The target is bacterial 2-aminomuconate deaminase.

Target sequence: MELTRTNYSSGAPLEEKTGYSRMVKVGPFIYIGGTTAVQPDGTVYGEGSAYEQTKYILEKLVNLLEKAGSKKEEVIKIKGYATDMKYAPEIAKAYSEIFHDIKPLFTVVGTHMLNRPTQLVELEVDAVIGSRVE

Starting minibinder sequence: HPPPSPEVQNAEKSVAILERIIDAADAGDGDAVARLVGRLERQLADEPDKGVRQDAERLRKLADLYQRDPSYREAARAQAQGIINAHYFGPDQ

Structure prediction before any mutation:
């Protein structure tokens, strides 16, 4: 079986120098890179609030899925990185508001720091087009 | 390789100054960090990205603290590295 692959750009100024993608779609499979609460103007949404950051990140991820022809109901896995595990309840709260009935795989692990200190949460998402919960 | 765009060239200049700030912090030279932050501020004078401007202002504050108190070395270093990573390596918009 031959699958079509599309690499989606992040728009970052040095992206071509490093050689990475924001999202990769391979046939029905969608892989979204680590996503944080960065706004279009480069600032961080919800500073000091892992709940608000997670909510914003999930909105960005859902928008990306839609651009790739998918939707939140087709998410199979969400992996999170928190700069302190004390944030796990806040992350879970924001996650549950959207994914409670969809029940993807959900993992959160601690890490020392993300790209900058104001970024508390980073999420990765895998989805499969056509994988809706019946 | 095609020649880099004006946007890429400008980003590379800003990254080069930030790398020099990190090197100065690694050398324990708080006065050099403060001078190089001044150079960064001139490089960013017309920077349209609010996030870059805001993070550069945070770096200025940390550089000023570090110049007076050695315990701010890692915070200043991390702020400079954060600007490189968050704004030039891979923003996730």
């Amino acid at each position: 079986m031959e699958l079509t692959r599309t690499n989606y750009s992040s728009g970052a100024p040095l992206e071509e120098k490093t050689g990475y993608s924001r999202m990769v779609k391979v046939g029905p499979f969608i892989y979204i890179g680590g996503t944080t609460a960065v706004q279009p103007d480069g600032t961080v949404y919800g500073e000091g609030s892992a709940y608000e950051q997670t909510k914003y990140i999930l909105e960005k991820l859902v928008n990306l899925l839609e651009k790739a022809g998918s939707k939140k109901e087709e998410v199979i896995k969400i992996k999170g990185y928190a700069t302190d595990m004390k944030y796990a309840p806040e992350i879970a709260k924001a996650y549950s508001e959207i994914f409670h009935d969809i029940k993807p795989l959900f993992t959160v692990v601690g890490t020392h720091m993300l790209n900058r200190p104001t970024q508390l949460v980073e999420l990765e998402v895998d989805a499969v087009i056509g994988s809706r919960v019946e | 390789h095609p020649p880099p765009s004006p946007e890429v060239q400008n980003a590379e200049k800003s990254v080069a100054i930030l790398e020099r700030i990190i090197d100065a912090a690694d050398a324990g030279d708080g006065d050099a960090v403060a001078r190089l932050v001044g150079r960064l501020e001139r490089q960013l004078a017309d920077e349209p990205d609010k996030g870059v401007r805001q993070d550069a202002e945070r770096l200025r504050k940390l550089a000023d603290l570090y110049q007076r108190d050695p315990s701010y070395r890692e915070a200043a270093r991390a702020q400079a590295q954060g600007i490189i990573n968050a704004h030039y390596f891979g923003p996730d918009q």

All structures and outcomes here are computed predictions, plausible but never checked by measurement.

The first design changes the binder's Y to L at position 88, in helix 4. Predicted engagement of the target rises sharply, and this becomes the incumbent. Leucine still rests against target L14, but its backbone hydrogen bond shifts from target L14 to Y20. Binder H87 leaves target G42 and R116 to take over the L14 backbone bond, binder N85 gains a hydrogen bond to the backbone of target N115, and binder F89 settles against target Y20. The smaller side chain seems to let this whole stretch reseat.

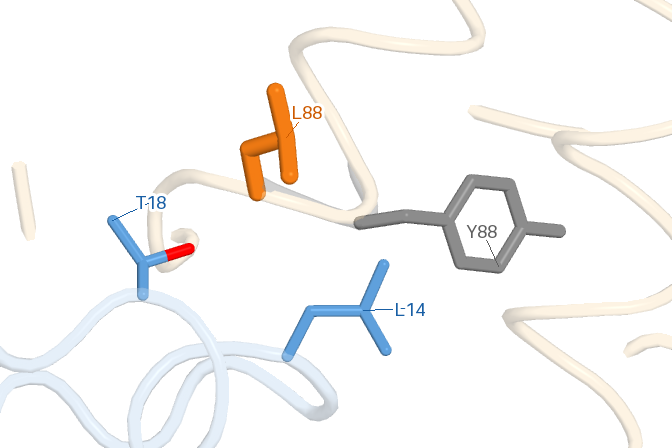
Y to L at position 88 beside target L14 and T18, with the old side chain gray, the new one orange and target residues blue. Dashes in these pictures mark polar contacts in a single prediction; the text counts only contacts that most of the models share.

Next come H to F at position 87 and G to E at position 90, in the loop after helix 4. This design is predicted to bind more tightly than the incumbent, so both carry forward. F87 keeps the backbone bond and lays its ring against the nonpolar target residues P13 and L14. Where glycine only grazed the surface, E90 lies against target V38, hydrogen-bonds to N115 and Q119, and forms a salt bridge with R116. Either substitution could account for the gain.

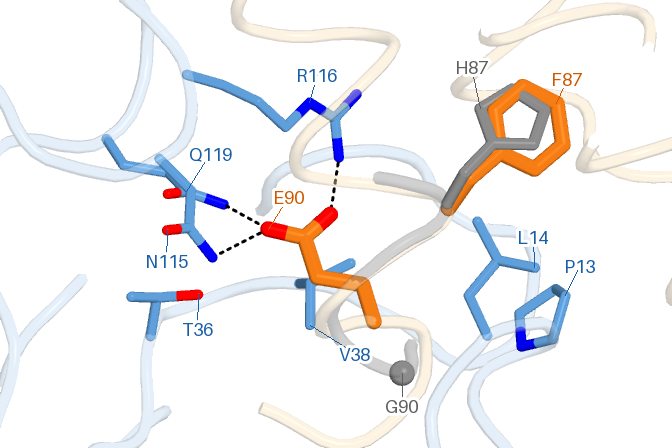
H to F at position 87 and G to E at position 90, with target P13, L14, V38, N115, R116 and Q119.

With A to T at position 78 and L to K at position 88, both in helix 4, modelled binding is about the same, and the incumbent stays. Threonine touches target M113 as alanine did. Lysine preserves the contact with target L14 and the backbone bond to Y20, perhaps because its long aliphatic stem can stand in for leucine.

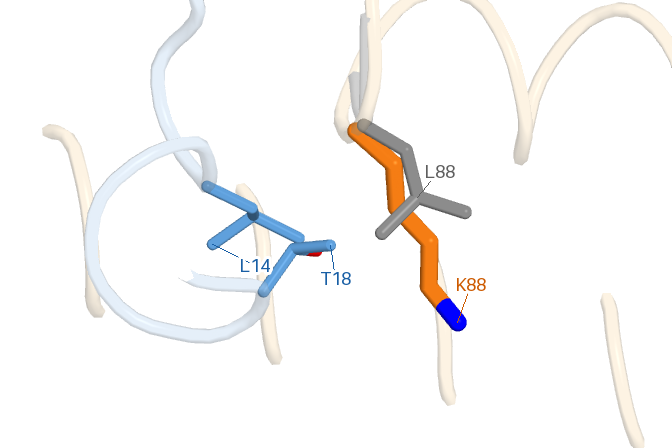
L to K at position 88, beside target L14 and T18.

As a result of D to R at loop position 49 and F to E at position 87, predicted affinity decreases. Residue 49 hardly reaches the target in either form. Glutamate at 87 gives up the ring's packing against target P13 and L14, along with the backbone bond. Putting a charge against that nonpolar patch is the likelier cause.

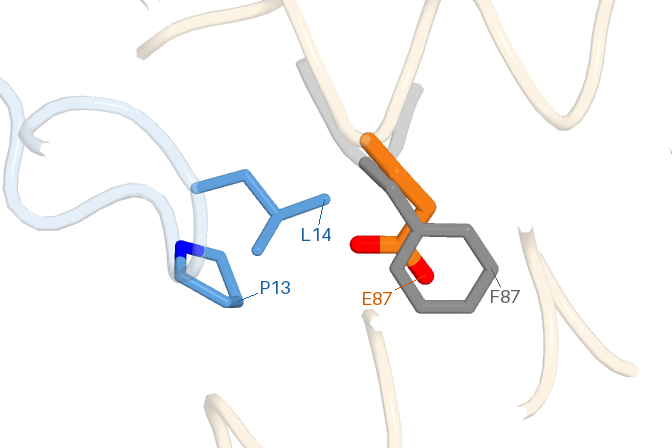
F to E at position 87, near target P13 and L14.

Another design alters helix 4 with Q to D at position 79, N to L at position 85 and F to A at position 87. Computed engagement falls steeply. Leucine still touches target N115 but has no side-chain amide to bond with its backbone. Alanine holds on to target L14 but loses P13, and residue 79 remains peripheral. Salt bridges from binder E12 and R58 to target K17 and E47 also disappear, so the damage may have several sources.

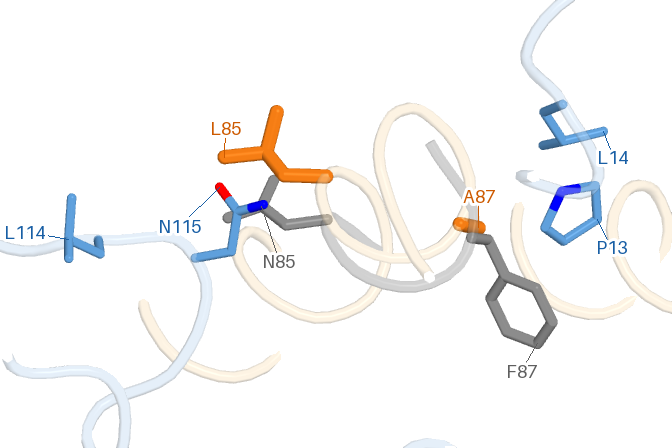
N to L at position 85 and F to A at position 87, with target P13, L14, L114 and N115.

The design with K to R at position 13, in helix 1, is expected to bind about as tightly as the incumbent and is not kept. The charge is conserved, and neither side chain has a lasting contact with the target.

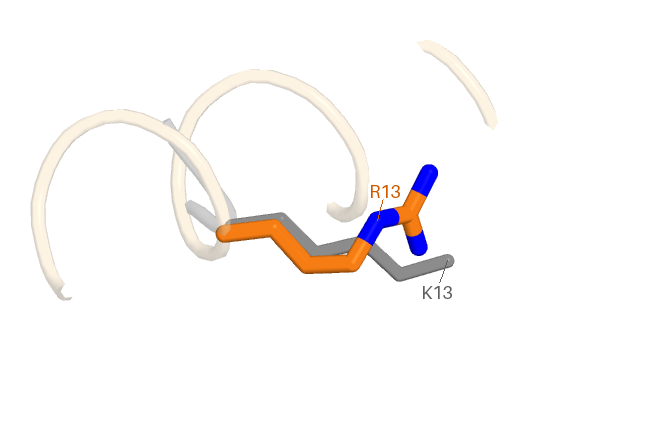
K to R at position 13, with no target residue near enough to draw.

With F to M at position 89 and D to G at position 92, the binder is predicted to bind worse. The phenylalanine at the end of helix 4 sat against target Y20 and N115, whereas methionine offers only a backbone hydrogen bond to Y20. In the tail, glycine forfeits aspartate's salt bridge with target R22. Both losses could matter.

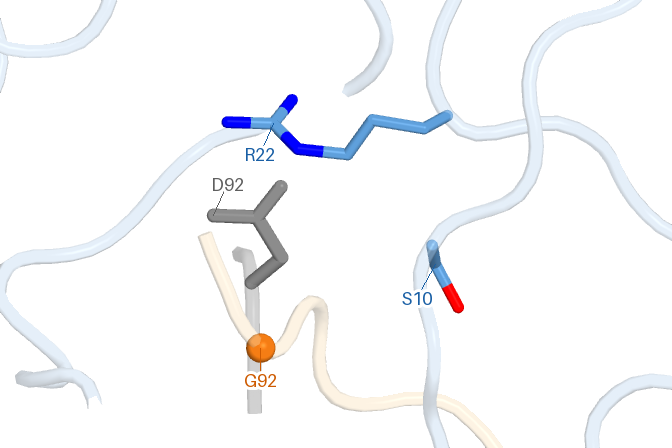
D to G at position 92, near target S10 and R22.

After D to N at position 49 and E to P at position 90, modelled affinity drops heavily. Residue 49 still just brushes target D41 and G42. Proline touches target A12 and Y20 but abandons the glutamate's polar network with N115, R116 and Q119. Binder F87 also loses its contact with target P13 and its backbone bond to L14, suggesting that the rigid proline disturbs the preceding turn.

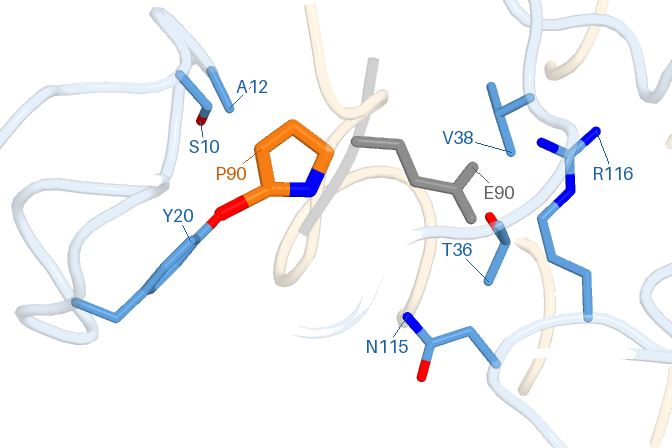
E to P at position 90, among target A12, Y20, V38, N115 and R116.

The next design combines A to L at position 11, L to Q at position 88 and D to F at position 92. Predicted engagement weakens. In helix 1, the larger residue 11 moves from target L14 to P13. F92 also goes to target P13, giving up the salt bridge with R22, while binder E7 and F87 lose their own contacts with that proline. Glutamine retains leucine's contacts and adds a hydrogen bond to target T18, so I would suspect positions 11 and 92 first.

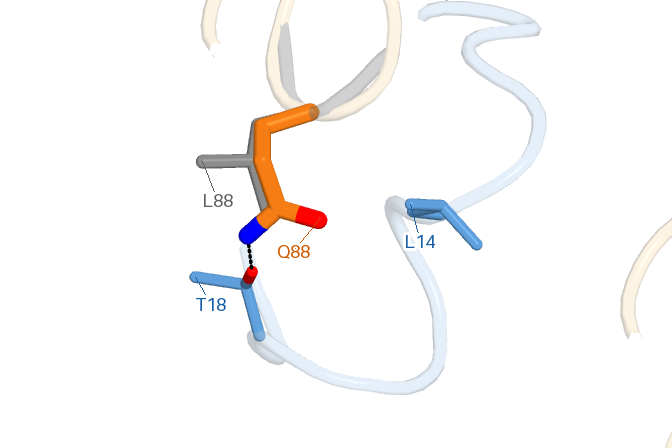
L to Q at position 88, beside target L14 and T18.

Now take R to E at position 39, D to N at position 49 and R to Q at position 73. This design is computed to bind more tightly and becomes the incumbent with all three. Residue 39 in helix 2 and residue 73 in helix 4 have no persistent target contact, and residue 49 only skims target D41 and G42, so the contacts don't explain the gain. The result does suggest that proline was the trouble when N49 and P90 appeared together.

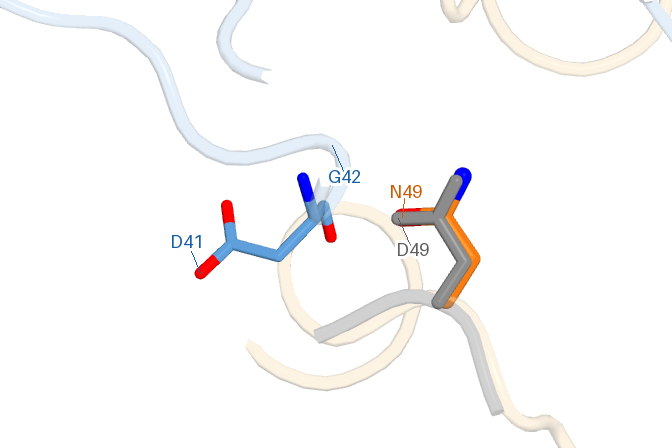
D to N at position 49, near target D41 and G42.

With K to R at position 13 made on this new incumbent, predicted binding is again about the same, and lysine stays. Residue 13 remains out of steady contact. Binder F87 loses its packing against target L14, with no evident cost here.

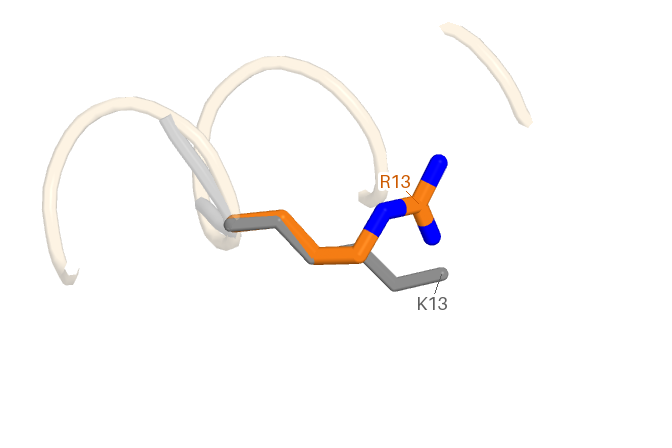
K to R at position 13, too far from the target for any of its residues to appear.

As a result of E to N at position 90 alone, computed affinity decreases. Asparagine is shorter and neutral, and it only grazes target Y20, V38 and R116. The salt bridge to R116 and the hydrogen bonds to target N115 and Q119 are gone. This isolates the value of the glutamate, probably through its reach and charge together.

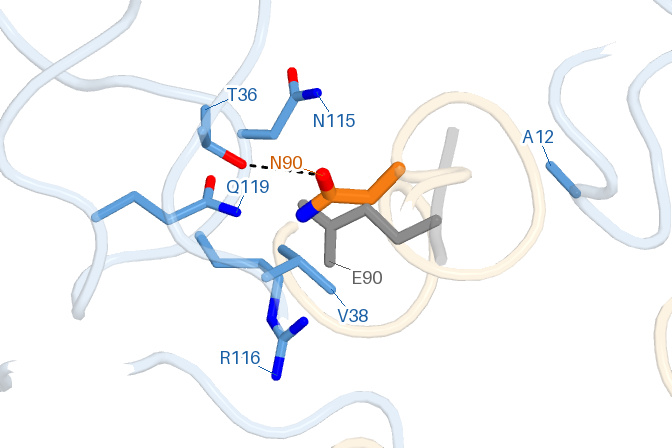
E to N at position 90, with target V38, N115, R116 and Q119.

Another design carries A to R at position 11, F to Y at position 87 and D to L at position 92. Modelled engagement is far weaker. Arginine loses alanine's contact with target L14. Tyrosine differs by only a hydroxyl, yet it keeps neither the packing nor the backbone bond with target L14. Leucine trades aspartate's contact with target R22 and its salt bridge, which in this incumbent goes to K60, for a touch on P13. The blame can't be divided among the three.

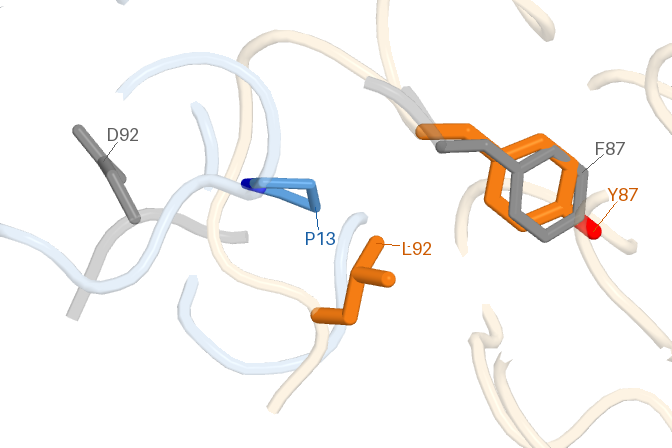
F to Y at position 87 and D to L at position 92 near target P13, with the old binder overlaid on the new pose.

The design with L to A at position 18, I to V at position 83 and E to P at position 90 is predicted to bind much less tightly than the incumbent. Proline again removes the glutamate's network, this time resting against target S10 and Y20. Residues 18 and 83, in helices 1 and 4, make no stable target contact, although trimming them might loosen the binder's own packing.

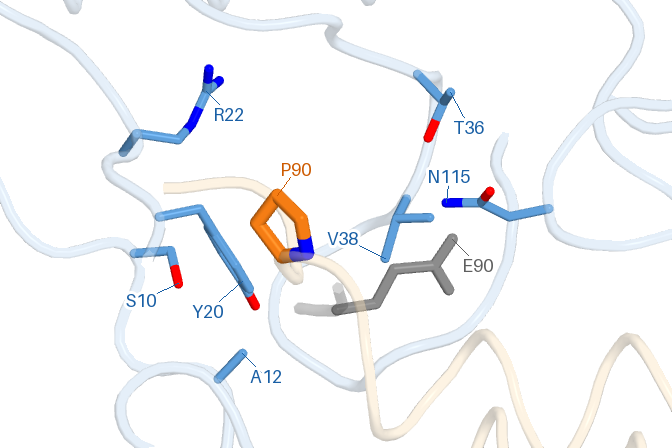
E to P at position 90, among target S10, Y20, R22, V38 and N115.

With E to Y at position 12, V to F at position 15 and F to K at position 89, expected binding is far worse. The new helix 1 aromatics both reach target L14 and K17, but the salt bridge from binder E12 to K17 is lost. Lysine barely meets target Y20 and N115, where the ring used to sit, and binder E90 loses its hydrogen bond to N115. The added packing, even with new bonds from binder Q93 to target T36, apparently cannot compensate.

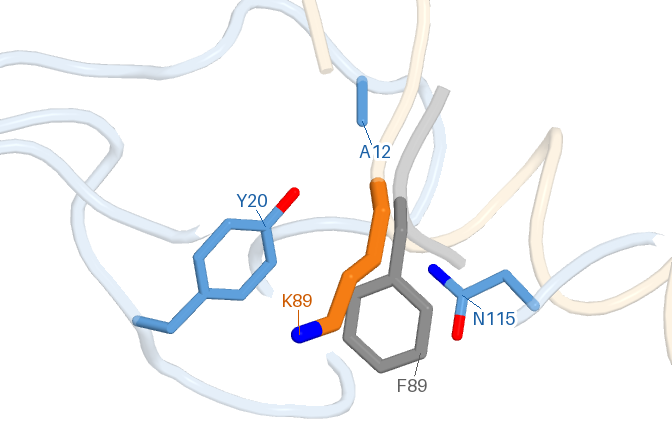
F to K at position 89, near target A12, Y20 and N115.

After A to M at position 11 and N to Q at position 85, predicted affinity falls sharply. Methionine loses target L14 and scarcely reaches P13. Glutamine still touches target N115 but no longer bonds to its backbone, perhaps because the extra methylene misplaces the amide. The backbone bond from binder F87 to target L14 and the salt bridge from binder E12 to target K17 go too. Either substitution may be responsible.

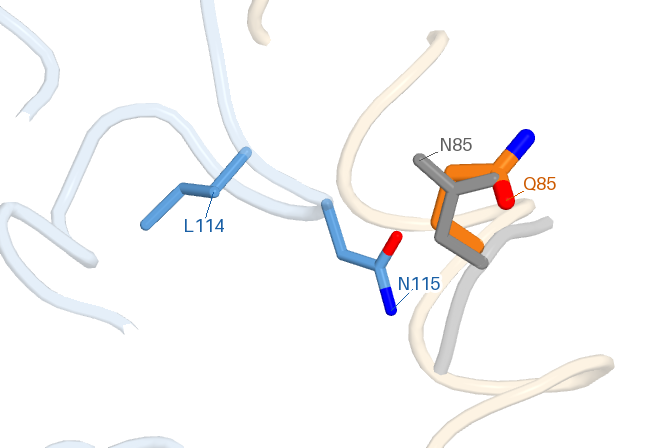
N to Q at position 85, beside target L114 and N115.

With A to E at position 75, in helix 4, computed engagement is essentially unchanged, and the incumbent stands. Neither residue makes a sustained target contact, so the added charge has no obvious partner there.

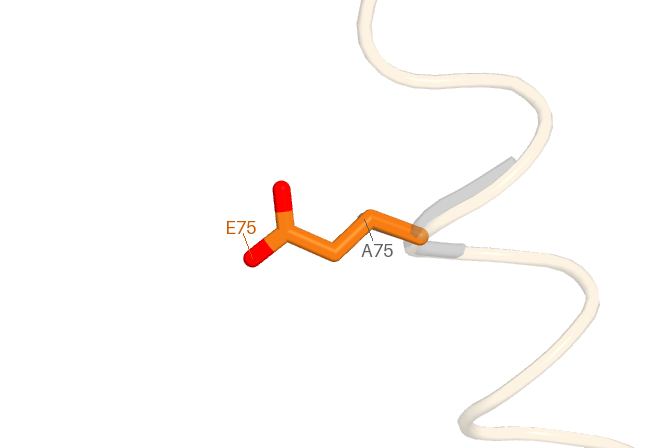
A to E at position 75, with no target residue close enough to show.

The best design overall is predicted to bind far better than the start. It carries R to E at position 39, D to N at position 49, R to Q at position 73, H to F at position 87, Y to L at position 88 and G to E at position 90.

Its sequence is: HPPPSPEVQNAEKSVAILERIIDAADAGDGDAVARLVGELERQLADEPNKGVRQDAERLRKLADLYQRDPSYQEAARAQAQGIINAFLFEPDQ

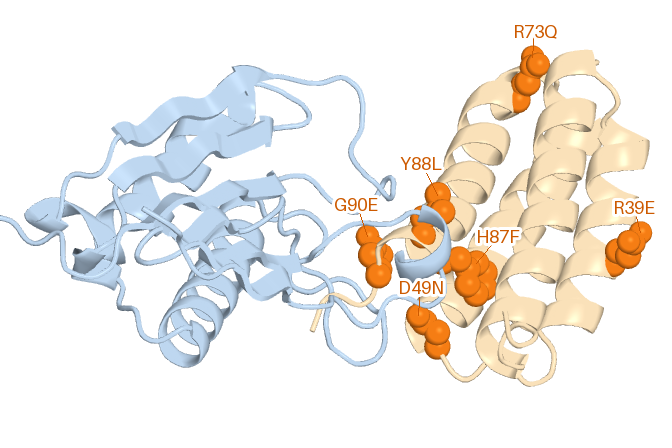
The whole final complex, with the target pale blue, the binder pale orange and side chains that differ from the start as orange spheres.

Against this target, the predictions favor an interface built around the end of helix 4 and the loop after it. The firmest evidence comes from single substitutions. Position 88 prefers leucine to tyrosine beside target L14, though lysine appears tolerated. Position 90 prefers glutamate, which reaches target N115, R116 and Q119, to the shorter, neutral asparagine.

Combined substitutions point, less certainly, to asparagine at 85 for the backbone of target N115, phenylalanine at 87 for the patch around target L14, and phenylalanine at 89 for target Y20 and N115. They also favor a small alanine at 11 against target L14, glutamate at 12 opposite target K17, and aspartate at 92 near target R22 and K60. Helix 3 supplies backbone bonds from K50 and G51 to target D41, and salt bridges from D55 and R58 to target R116 and E47, but no substitution tests those positions.

The predictions argue against proline at 90, bulky residues at 11, and replacing the asparagine at 85 or either phenylalanine. They give little reason to trade a well-placed salt bridge or hydrogen bond for extra hydrophobic contact.